# Mutating an antibody Fv against the G8 domain of DDB_G0287365

The target was the G8 domain of protein DDB_G0287365 from Dictyostelium discoideum.

Target sequence: KSWKKLKLPIKGESINITTPILMDIKPPDLDVIRIFDKGMLVWKHINNLELRVKAILIYDGGQLIIGSEQCKFKYKATITLIGDSIYTEINQTINGNEYGQKVIGIDNGGTIELHSEVTKTTWTKLIS

Starting Fv, numbered sequentially along each chain: VH: QVQLQQSGPRLVRPSQTLSLTCAISGDSISASLISWSWIRQSPSRGLEWLGRTFYSEGPDNDYAVSVKSRITVNPDTSRNQFTLQLNSVTPEDTALYYCARYQPFRRYFDIWGQGTLVTVSS VL: QSALTQPASVSGSPGQSITISCTGTSSEVRNYNGVSWYQQHPDKAPKVLLYEVKKRSSGVSSRFSGSKSGNTASLTISGLQAEDQADYHCSSKGSVYTWVFGGGTKLTVL

The two are predicted to dock like this:
């Protein structure tokens, strides 16, 4: 389902993703994204698509997808982990495991798939 | 107030299809962040999860391995209900059948139907 | 067949505390907090008591508490009362998008 065709979240919102979502536009800065059950967040194959978020938690069958083995991602995708220690000092937890405040946490049943035409690893830029 | 009301026959012959209906009031079968399950109970096996439907742009169903070859769960958005079909039943399928709503965020079955005792015998 | 193991029965006297165990695999219990507990009185549908191992559902008495250690989740009922006499079931995930229940425990209040 295209993010453009959904009610967009508001700045600072935490969202739960339980159905497949195609990220085809830059959303506003978000708090926590939880991807679980049948949730799947997929980057559209376009350049310079950025997600700015405090944390992403992926569990219980949730998936985060940037490219696939059959259709490798050839553009720049950016995940920026943001945070304001004034507003939140709470560590992210999944299944009793603590992950810190600015994380991409992958727990039981969560999947992240990154398939690029280059050998670059996914990186995180912290913004205070 | 959400309620699940079950209906369907209580006696089914071996080799026939067991068919039950769960009608939903106070909530929508297509609501996000929930799913709808069938669970049965027998003295020998206790509670046994059978399958579910998760509705988004259409049904997305998952089934227990033990019944996967024989089960179908059918959502009906126009009637706000979902059905269980279990083919080729045997006396081992005799059980008290429940429908239930599942909350994936909180991870429990929060609303249950009243139960339907189905006997499979000649 | 249940993937989670519970004792078939437990008993206790009014005022005592009892504990019901639910043992599974590391993926069902140790590494997963989606364990829930249900109370079922005769001829009634199950009713959720606890979810996420230890969180109480709305309206559930604080006499019901939950914990886990290793591959075993536990339901503890303190201050046992006659109305607690019922069957108790635990539940967790099976494979992805599937669920399992324990075999159930009949609690008798003496």
């Amino acid at each position: 389902k295209s993010w453009k065709k959904l009610k967009l979240p508001i700045k600072g919102e935490s969202i739960n993703i339980t159905t497949p979502i195609l990220m085809d536009i830059k959303p506003p800065d978000l708090d926590v994204i939880r991807i679980f059950d049948k949730g799947m967040l997929v980057w559209k194959h376009i350049n310079n698509l950025e997600l700015r978020v405090k944390a992403i938690l992926i569990y219980d069958g949730g998936q985060l997808i940037i490219g696939s083995e059959q259709c490798k991602f050839k553009y720049k995708a950016t995940i920026t982990l943001i945070g304001d220690s004034i507003y939140t000092e709470i560590n992210q937890t999944i299944n009793g495991n603590e992950y810190g405040q600015k994380v991409i946490g992958i727990d039981n049943g969560g999947t992240i798939e990154l398939h690029s035409e280059v050998t670059k690893t996914t990186w995180t830029k912290l913004i205070s | 107030q959400v309620q699940l009301q079950q209906s369907g026959p209580r006696l089914v012959r071996p080799s026939q299809t067991l068919s039950l209906t769960c009608a939903i009031s106070g909530d929508s079968i297509s609501a996000s962040l929930i799913s709808w399950s069938w669970i049965r109970q027998s003295p020998s096996r206790g509670l046994e999860w059978l399958g579910r439907t998760f509705y988004s742009e259409g049904p997305d169903n998952d089934y227990a391995v033990s019944v996967k070859s024989r089960i179908t769960v059918n959502p009906d958005t126009s009637r706000n209900q979902f059905t269980l079909q279990l083919n080729s039943v045997t006396p081992e399928d005799t059980a008290l059948y429940y429908c239930a709503r599942y909350q994936p965020f909180r991870r429990y079955f929060d609303i249950w139907g009243q139960g339907t005792l189905v006997t499979v015998s000649s | 067949q249940s993937a989670l193991t519970q004792p078939a029965s437990v008993s206790g006297s009014p005022g005592q505390s009892i504990t019901i165990s639910c043992t599974g695999t590391s993926s069902e219990v140790r590494n997963y907090n989606g364990v829930s507990w249900y109370q079922q009185h005769p001829d009634k549908a199950p009713k959720v008591l606890l979810y996420e191992v230890k969180k109480r559902s709305s309206g559930v008495s604080s006499r019901f508490s939950g914990s886990k250690s290793g591959n075993t989740a536990s339901l503890t009922i303190s201050g046992l009362q006659a109305e607690d006499q019922a069957d108790y079931h635990c539940s967790s995930k099976g494979s992805v998008y599937t669920w399992v229940f324990g075999g159930g425990t009949k609690l008798t209040v003496l």

All structures and binding outcomes here were estimated by computation, and none was measured.

## H:P104R

Arginine replaced H:P104 in CDR-H3, which rested against target F36 and D37. (H: and L: mark the binder's heavy and light chains; target residues have no prefix.) I'd call this a big loser for predicted binding. The mutant could not be placed reliably on the target, so contacts offered no explanation. Arginine may have been too bulky here.

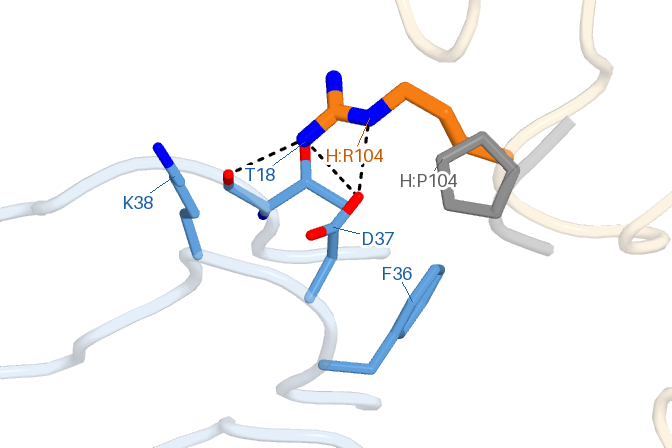
H:P104R beside target T18, F36, D37 and K38, with the old side chain gray, the new one orange and the target's residues blue. These views use one predicted model apiece and draw its polar contacts as dashes; a bond that most other predictions lack is treated as absent in the text.

## H:S32D and H:P104L

This mutant put leucine at the same proline and aspartate at H:S32, which had no stable contact. With this pair, predicted binding improved, and it became the current lead. H:L104 lay against T18 and D37, while H:D32 only grazed T18. H:L33 left T18, and H:R107 left Y59. Leucine may have filled the space better, but neither mutation was tested alone.

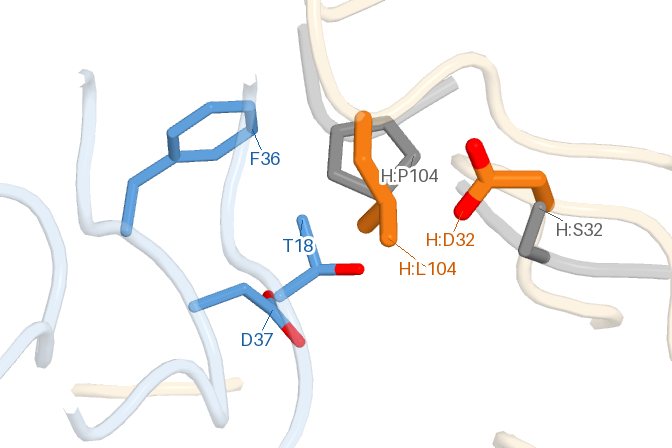
H:P104L and H:S32D with target T18, F36 and D37.

## L:S95N

Asparagine replaced L:S95, a CDR-L3 residue without a lasting target contact. The predicted verdict was essentially unchanged binding, so the lead stayed. The asparagine also found no partner. Elsewhere, H:L33 met F36, H:R107 settled against D60 and L:S27 gained a backbone hydrogen bond to N108, while H:F105 left N16. These shifts apparently added up to little.

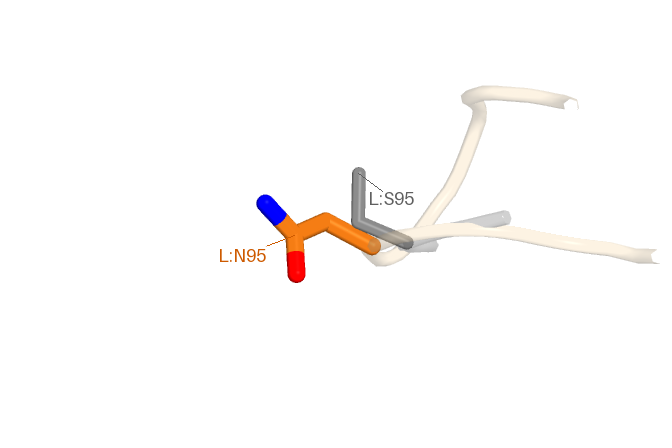
L:S95N, with no target residue near enough to draw.

## H:D60L, L:S95N and L:Y97F

Here L:S95N accompanied mutations at H:D60, which formed a salt bridge with K38, and L:Y97, which touched D37, K38 and G61 and hydrogen-bonded to the backbones of D37 and G61. I'd call the trio a heavy loser for modelled binding. No dependable pose emerged. Leucine lacks aspartate's charge and phenylalanine lacks tyrosine's hydroxyl, so either could have removed a polar anchor.

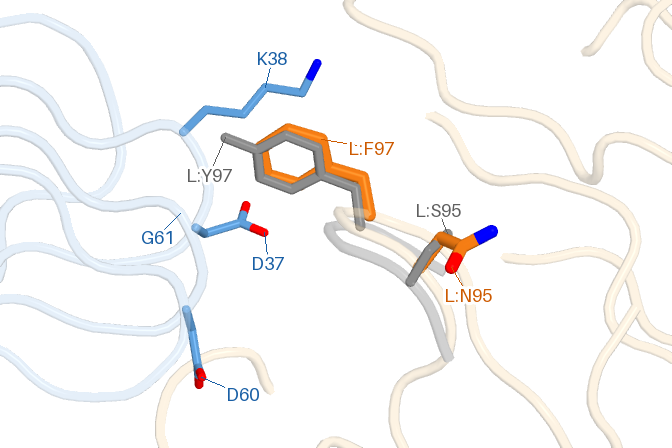
L:Y97F and L:S95N with target D37, K38, D60 and G61.

## H:Q103D and L:E28D

Aspartate replaced both H:Q103 and L:E28, neither of which touched the target consistently. With these mutations, predicted binding weakened. The new residues stayed off the target too, but L:N33 lost its hydrogen bond to N95, L:Y97 lost its bond to D37, and H:F54 left T18. Gains included an H:E57 salt bridge with K5. The effect was presumably indirect, through loop positioning.

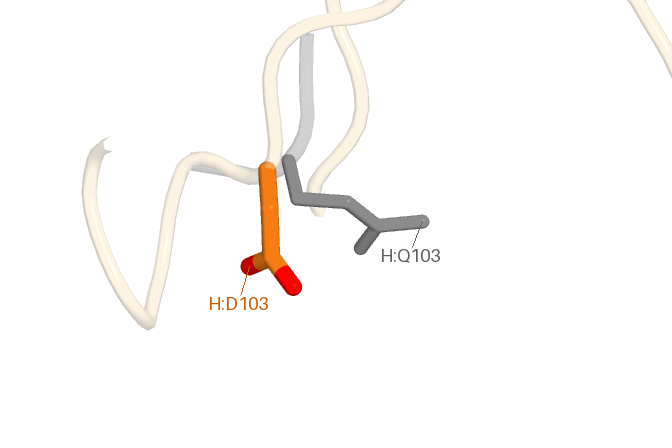
H:Q103D, with no target residue within drawing range.

## H:E57S, H:L104K and H:R107N

Before these mutations, H:E57 touched K1, H:L104 touched T18 and D37, and H:R107 made a salt bridge with target D60 and a hydrogen bond to N95. The computed verdict was reduced binding. H:K104 kept leucine's contacts and added a salt bridge with D37, but H:N107 disengaged and H:S57 only brushed K1. Losing the arginine's interactions plausibly outweighed the new charge pair.

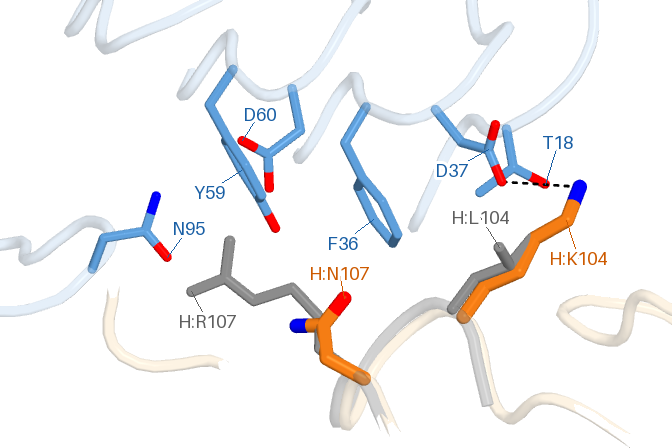
H:L104K and H:R107N with target T18, D37, D60 and N95.

## L:V96H

Histidine replaced L:V96, which lightly touched G61. I'd call L:V96H a loser for predicted binding. The histidine held no contact. CDR-L1 gained contacts with N108 and target D60, but H:F54 left K38, H:L104 left D37 and H:F105 left N16. The larger ring may have tilted the Fv at the heavy chain's expense.

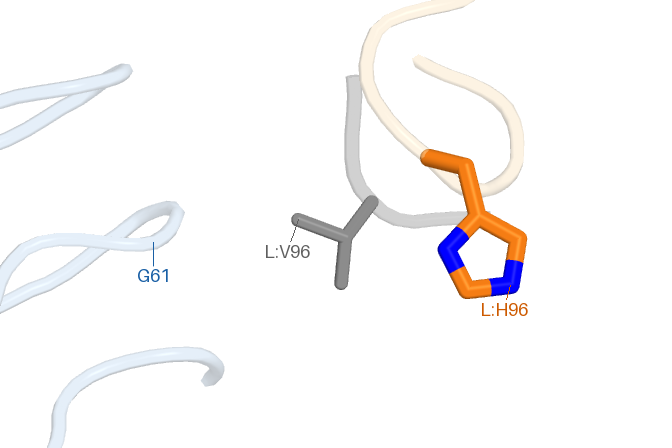
L:V96H beside target G61.

## H:R52Y and H:F105L

These mutations replaced H:R52, a salt-bridge partner of D37 that also sat near the like-charged K38, and H:F105, which covered N16, R34 and F36. With both, modelled binding weakened. The Fv adopted a different pose, with H:Y52 skimming Q70 and C71 and H:L105 against V42 and I65. Removing the charge and the ring together probably loosened its hold on the original site.

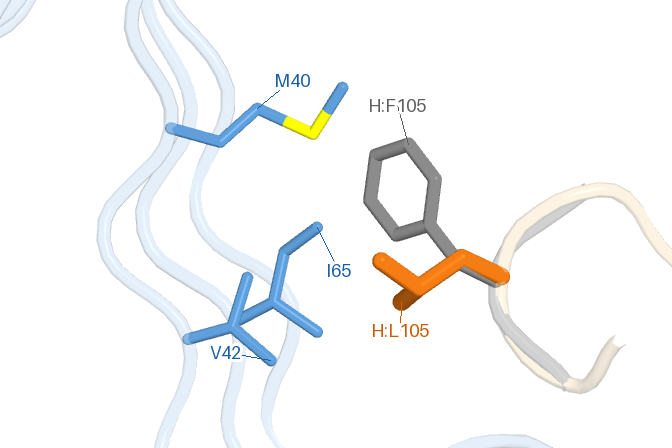
H:F105L near target M40, V42 and I65, with the old binder overlaid on the new pose.

## H:L104R and L:Y97D

Charged residues replaced H:L104, beside T18 and D37, and L:Y97, which spanned D37, K38 and G61. The predicted verdict was greatly reduced binding. No pose was trustworthy enough to read contacts from. Arginine at H:104 had already fared badly alone, and aspartate at L:97 may have added harm by putting a negative charge near D37.

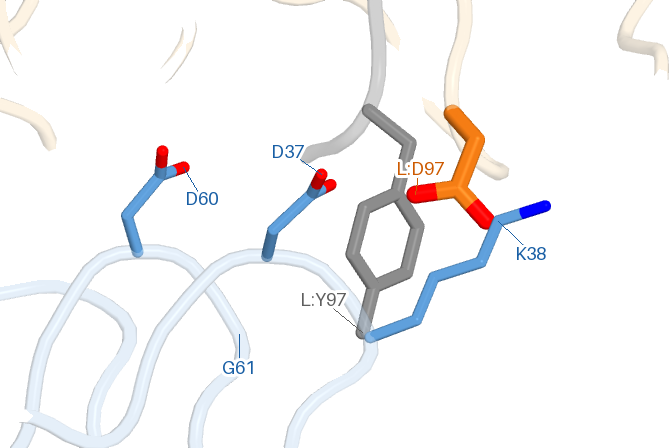
L:Y97D with target D37, K38, D60 and G61.

## H:R52N, H:D60Q and L:S27Q

Neutral amides replaced H:R52 and H:D60, the salt-bridge partners of D37 and K38, along with L:S27, which grazed N108. I'd call this set a major loser for predicted binding. The Fv found no convincing placement. Amides can form hydrogen bonds but not salt bridges, so lost charge pairing was the likeliest cause.

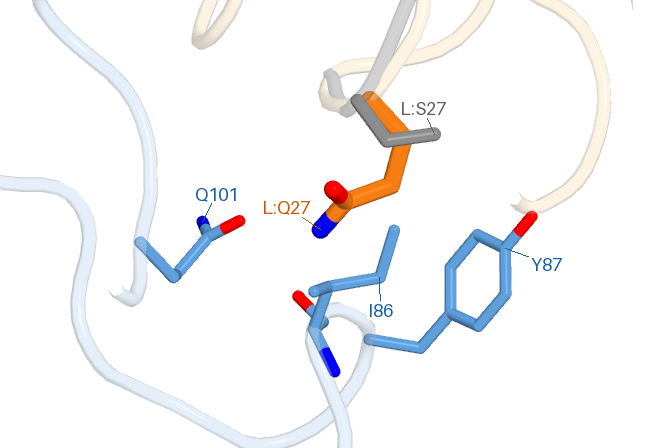
L:S27Q near target I86, Y87 and Q101, with the old binder overlaid on the new pose.

## L:E28D, L:R30G and L:S95N

This mutant changed L:E28, L:R30 and L:S95, none in regular contact with the target. With these mutations, predicted binding improved slightly, and all three joined the current lead. The new residues remained out of contact, while H:L33 met F36 and L:S27 gained a backbone hydrogen bond to N108. L:S95N alone had produced those same gains without benefit, so they did not fully explain the result.

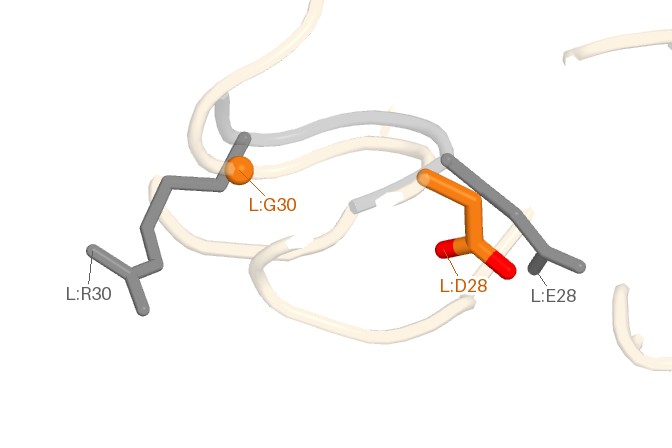
L:E28D and L:R30G, with no target residue close enough to show.

## H:L33T

Threonine replaced H:L33 in CDR-H1, which now leaned on N16 and F36. The computed verdict was roughly unchanged binding, and leucine stayed. The shorter threonine lost those contacts, but H:D32 gained a backbone hydrogen bond to T18, L:N31 reached S128 and L:K93 pressed against N108. These adjustments may have compensated.

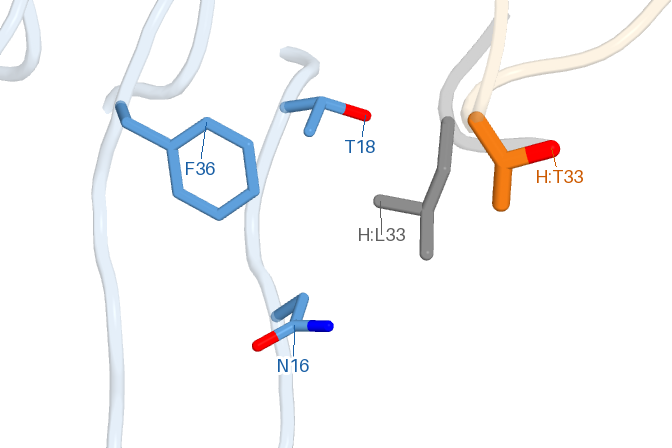
H:L33T with target N16, T18 and F36.

## H:F54H

Histidine replaced H:F54 in CDR-H2, whose ring lay across T18, T19 and K38. I'd call H:F54H a loser for modelled binding. Histidine kept T18 and K38 and added a hydrogen bond to D37, but lost T19. Threonine methyl groups and lysine's carbon chain offer nonpolar surface, which probably suited phenylalanine better.

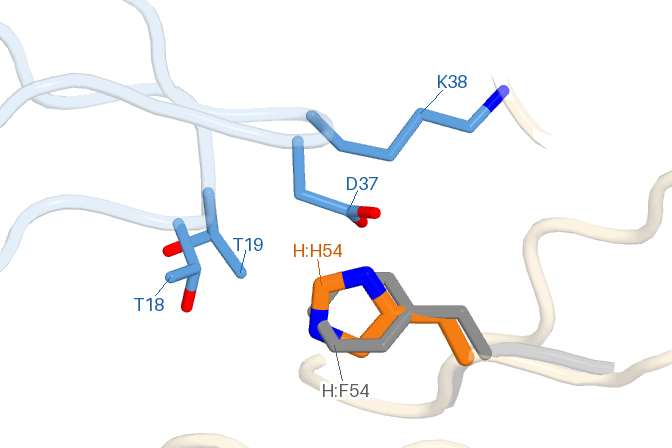
H:F54H with target T18, T19, D37 and K38.

## L:N33S

Serine replaced L:N33, which touched target N95 and made a backbone hydrogen bond to it. With L:N33S, predicted binding held steady, and the lead was unchanged. Serine kept those interactions and added hydrogen bonds to the backbones of N95 and G96. Such bonds often just replace bonds to water, which might explain the lack of gain.

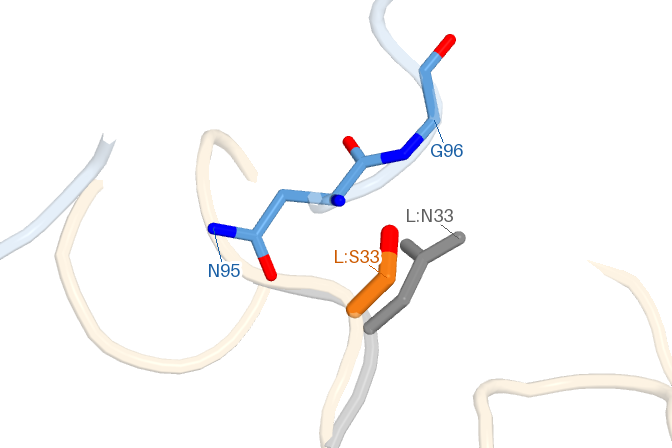
L:N33S beside target N95 and G96.

## H:R52N, H:F105L and L:K93T

These mutations altered H:R52, paired with D37; H:F105, resting on R34 and F36; and L:K93, in faint contact with N108. The predicted verdict was sharply reduced binding. No reliable pose remained. Changing H:R52 and H:F105 together had again coincided with losing the original pose, suggesting that at least one was an anchor.

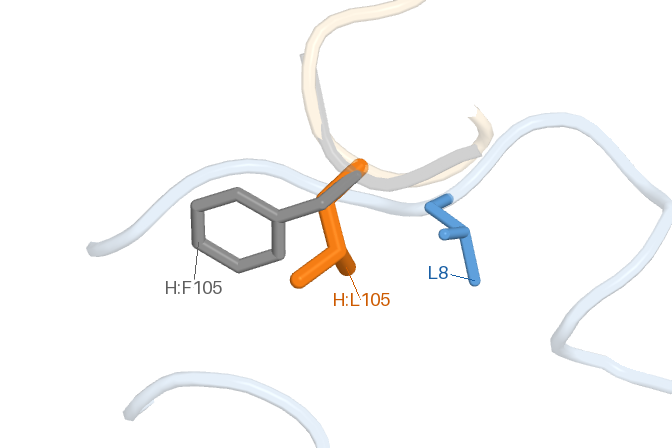
H:F105L near target L8, with the old binder overlaid on the new pose.

## H:Q103D

Aspartate was now tried alone at H:Q103, which still had no stable contact. I'd call it a narrow winner for predicted binding, and it entered the current lead. The contacts did not change and so gave no explanation. It had fared worse alongside L:E28D before L:R30G and L:S95N were present, suggesting that the surrounding sequence mattered.

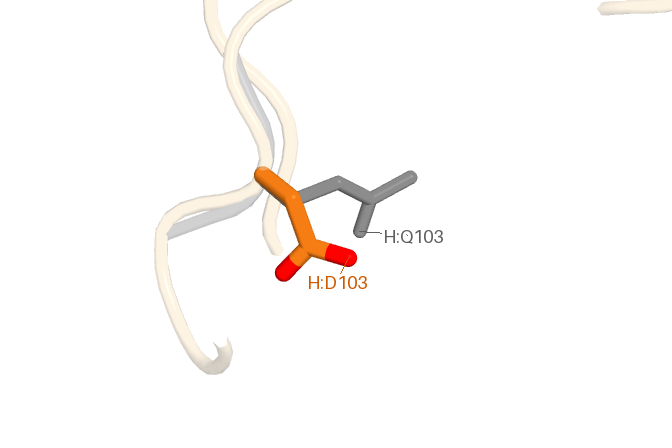
H:Q103D, with no target residue near enough to appear.

## H:L33N and L:N31S

Asparagine replaced H:L33, which lay against N16 and F36, and serine replaced L:N31, which made a backbone hydrogen bond to N108. With this pair, predicted binding weakened. Both new residues merely brushed the target, H:F105 left N16, and L:S27 lost its bond to N108. Since H:L33T had been tolerated, the looser hold on N108 was a reasonable suspect, though it was not isolated.

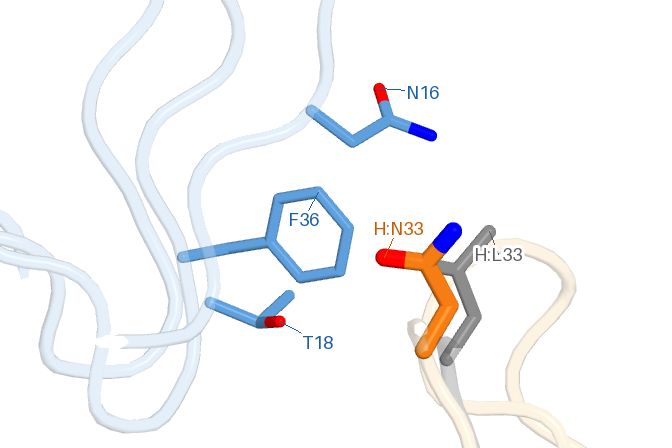
H:L33N with target N16, T18 and F36.

## H:F54N, L:N31Q and L:N33R

This mutant changed H:F54, over T18, T19 and K38, together with L:N31 and L:N33, hydrogen-bonded to N108 and N95 respectively. The modelled verdict was reduced binding. H:N54 traded the ring's packing for a hydrogen bond to D37, and L:Q31 made only glancing contacts. L:R33 touched N95 and hydrogen-bonded to N97. As with H:F54H, new polar contacts seemingly could not repay lost packing, although the light-chain mutations may have contributed.

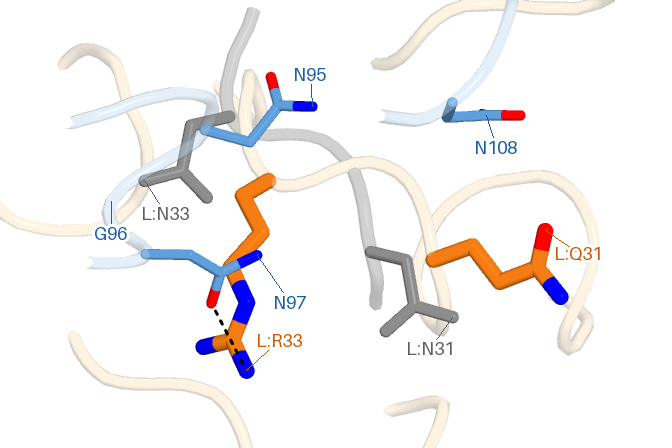
L:N33R and L:N31Q with target N95, G96, N97 and N108.

## H:F54L, H:S56A and H:F105L

Leucines replaced H:F54, on T18, T19 and K38, and H:F105, on N16, R34 and F36, while alanine replaced H:S56 beside T19. I'd call the combination a loser for predicted binding. H:A56 still touched T19, but H:L54 kept only K38 and H:L105 only F36. Hydrophobicity alone appeared insufficient, perhaps because flat rings covered more of this surface.

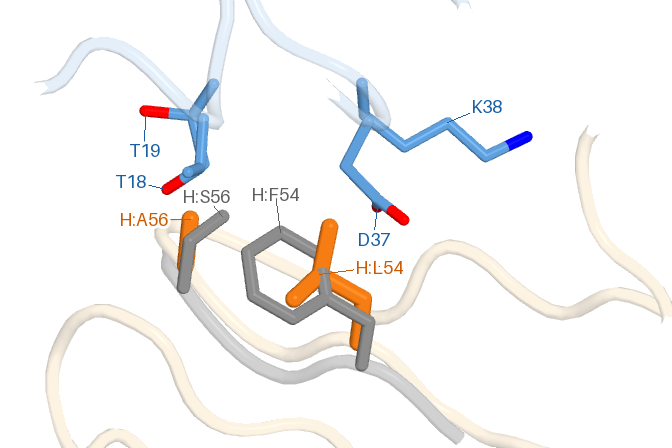
H:F54L and H:S56A with target T18, T19, D37 and K38.

## The final design and what the target wants

The best design carried H:S32D, H:Q103D, H:P104L, L:E28D, L:R30G and L:S95N. Its predicted binding was far better than the starting design's, with moderate confidence in the modelled interface.

Final sequence: VH: QVQLQQSGPRLVRPSQTLSLTCAISGDSISADLISWSWIRQSPSRGLEWLGRTFYSEGPDNDYAVSVKSRITVNPDTSRNQFTLQLNSVTPEDTALYYCARYDLFRRYFDIWGQGTLVTVSS VL: QSALTQPASVSGSPGQSITISCTGTSSDVGNYNGVSWYQQHPDKAPKVLLYEVKKRSSGVSSRFSGSKSGNTASLTISGLQAEDQADYHCSSKGNVYTWVFGGGTKLTVL

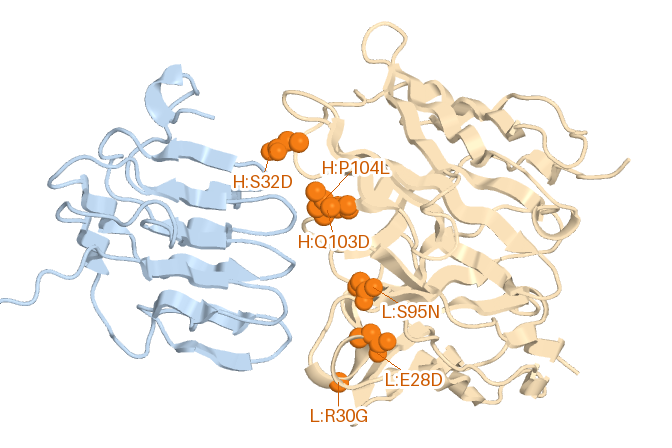
The final complex, with the target pale blue, the binder pale orange and the side chains that differ from the start as orange spheres.

The predictions favored complementary charges: H:R52 against target D37, H:D60 and H:D62 against K38, and H:R107 against target D60. Around these they favored aromatic rings, with H:F54 over T18, T19 and K38, H:F105 over N16, R34 and F36, and L:Y97 hydrogen-bonding to the backbones of D37 and G61. Of these positions, only H:F54 was mutated alone, so the case for the others rested on contacts or combined mutations.

The favored designs also had leucine at H:104 and kept CDR-L1's backbone hydrogen bonds to target N95 and N108. Threonine at H:33 and serine at L:33 were tolerated.

The predictions argued against arginine at H:104, histidine at L:96, neutralizing the salt bridges, and swapping the rings for smaller or more polar side chains, even when a swap offered a new hydrogen bond.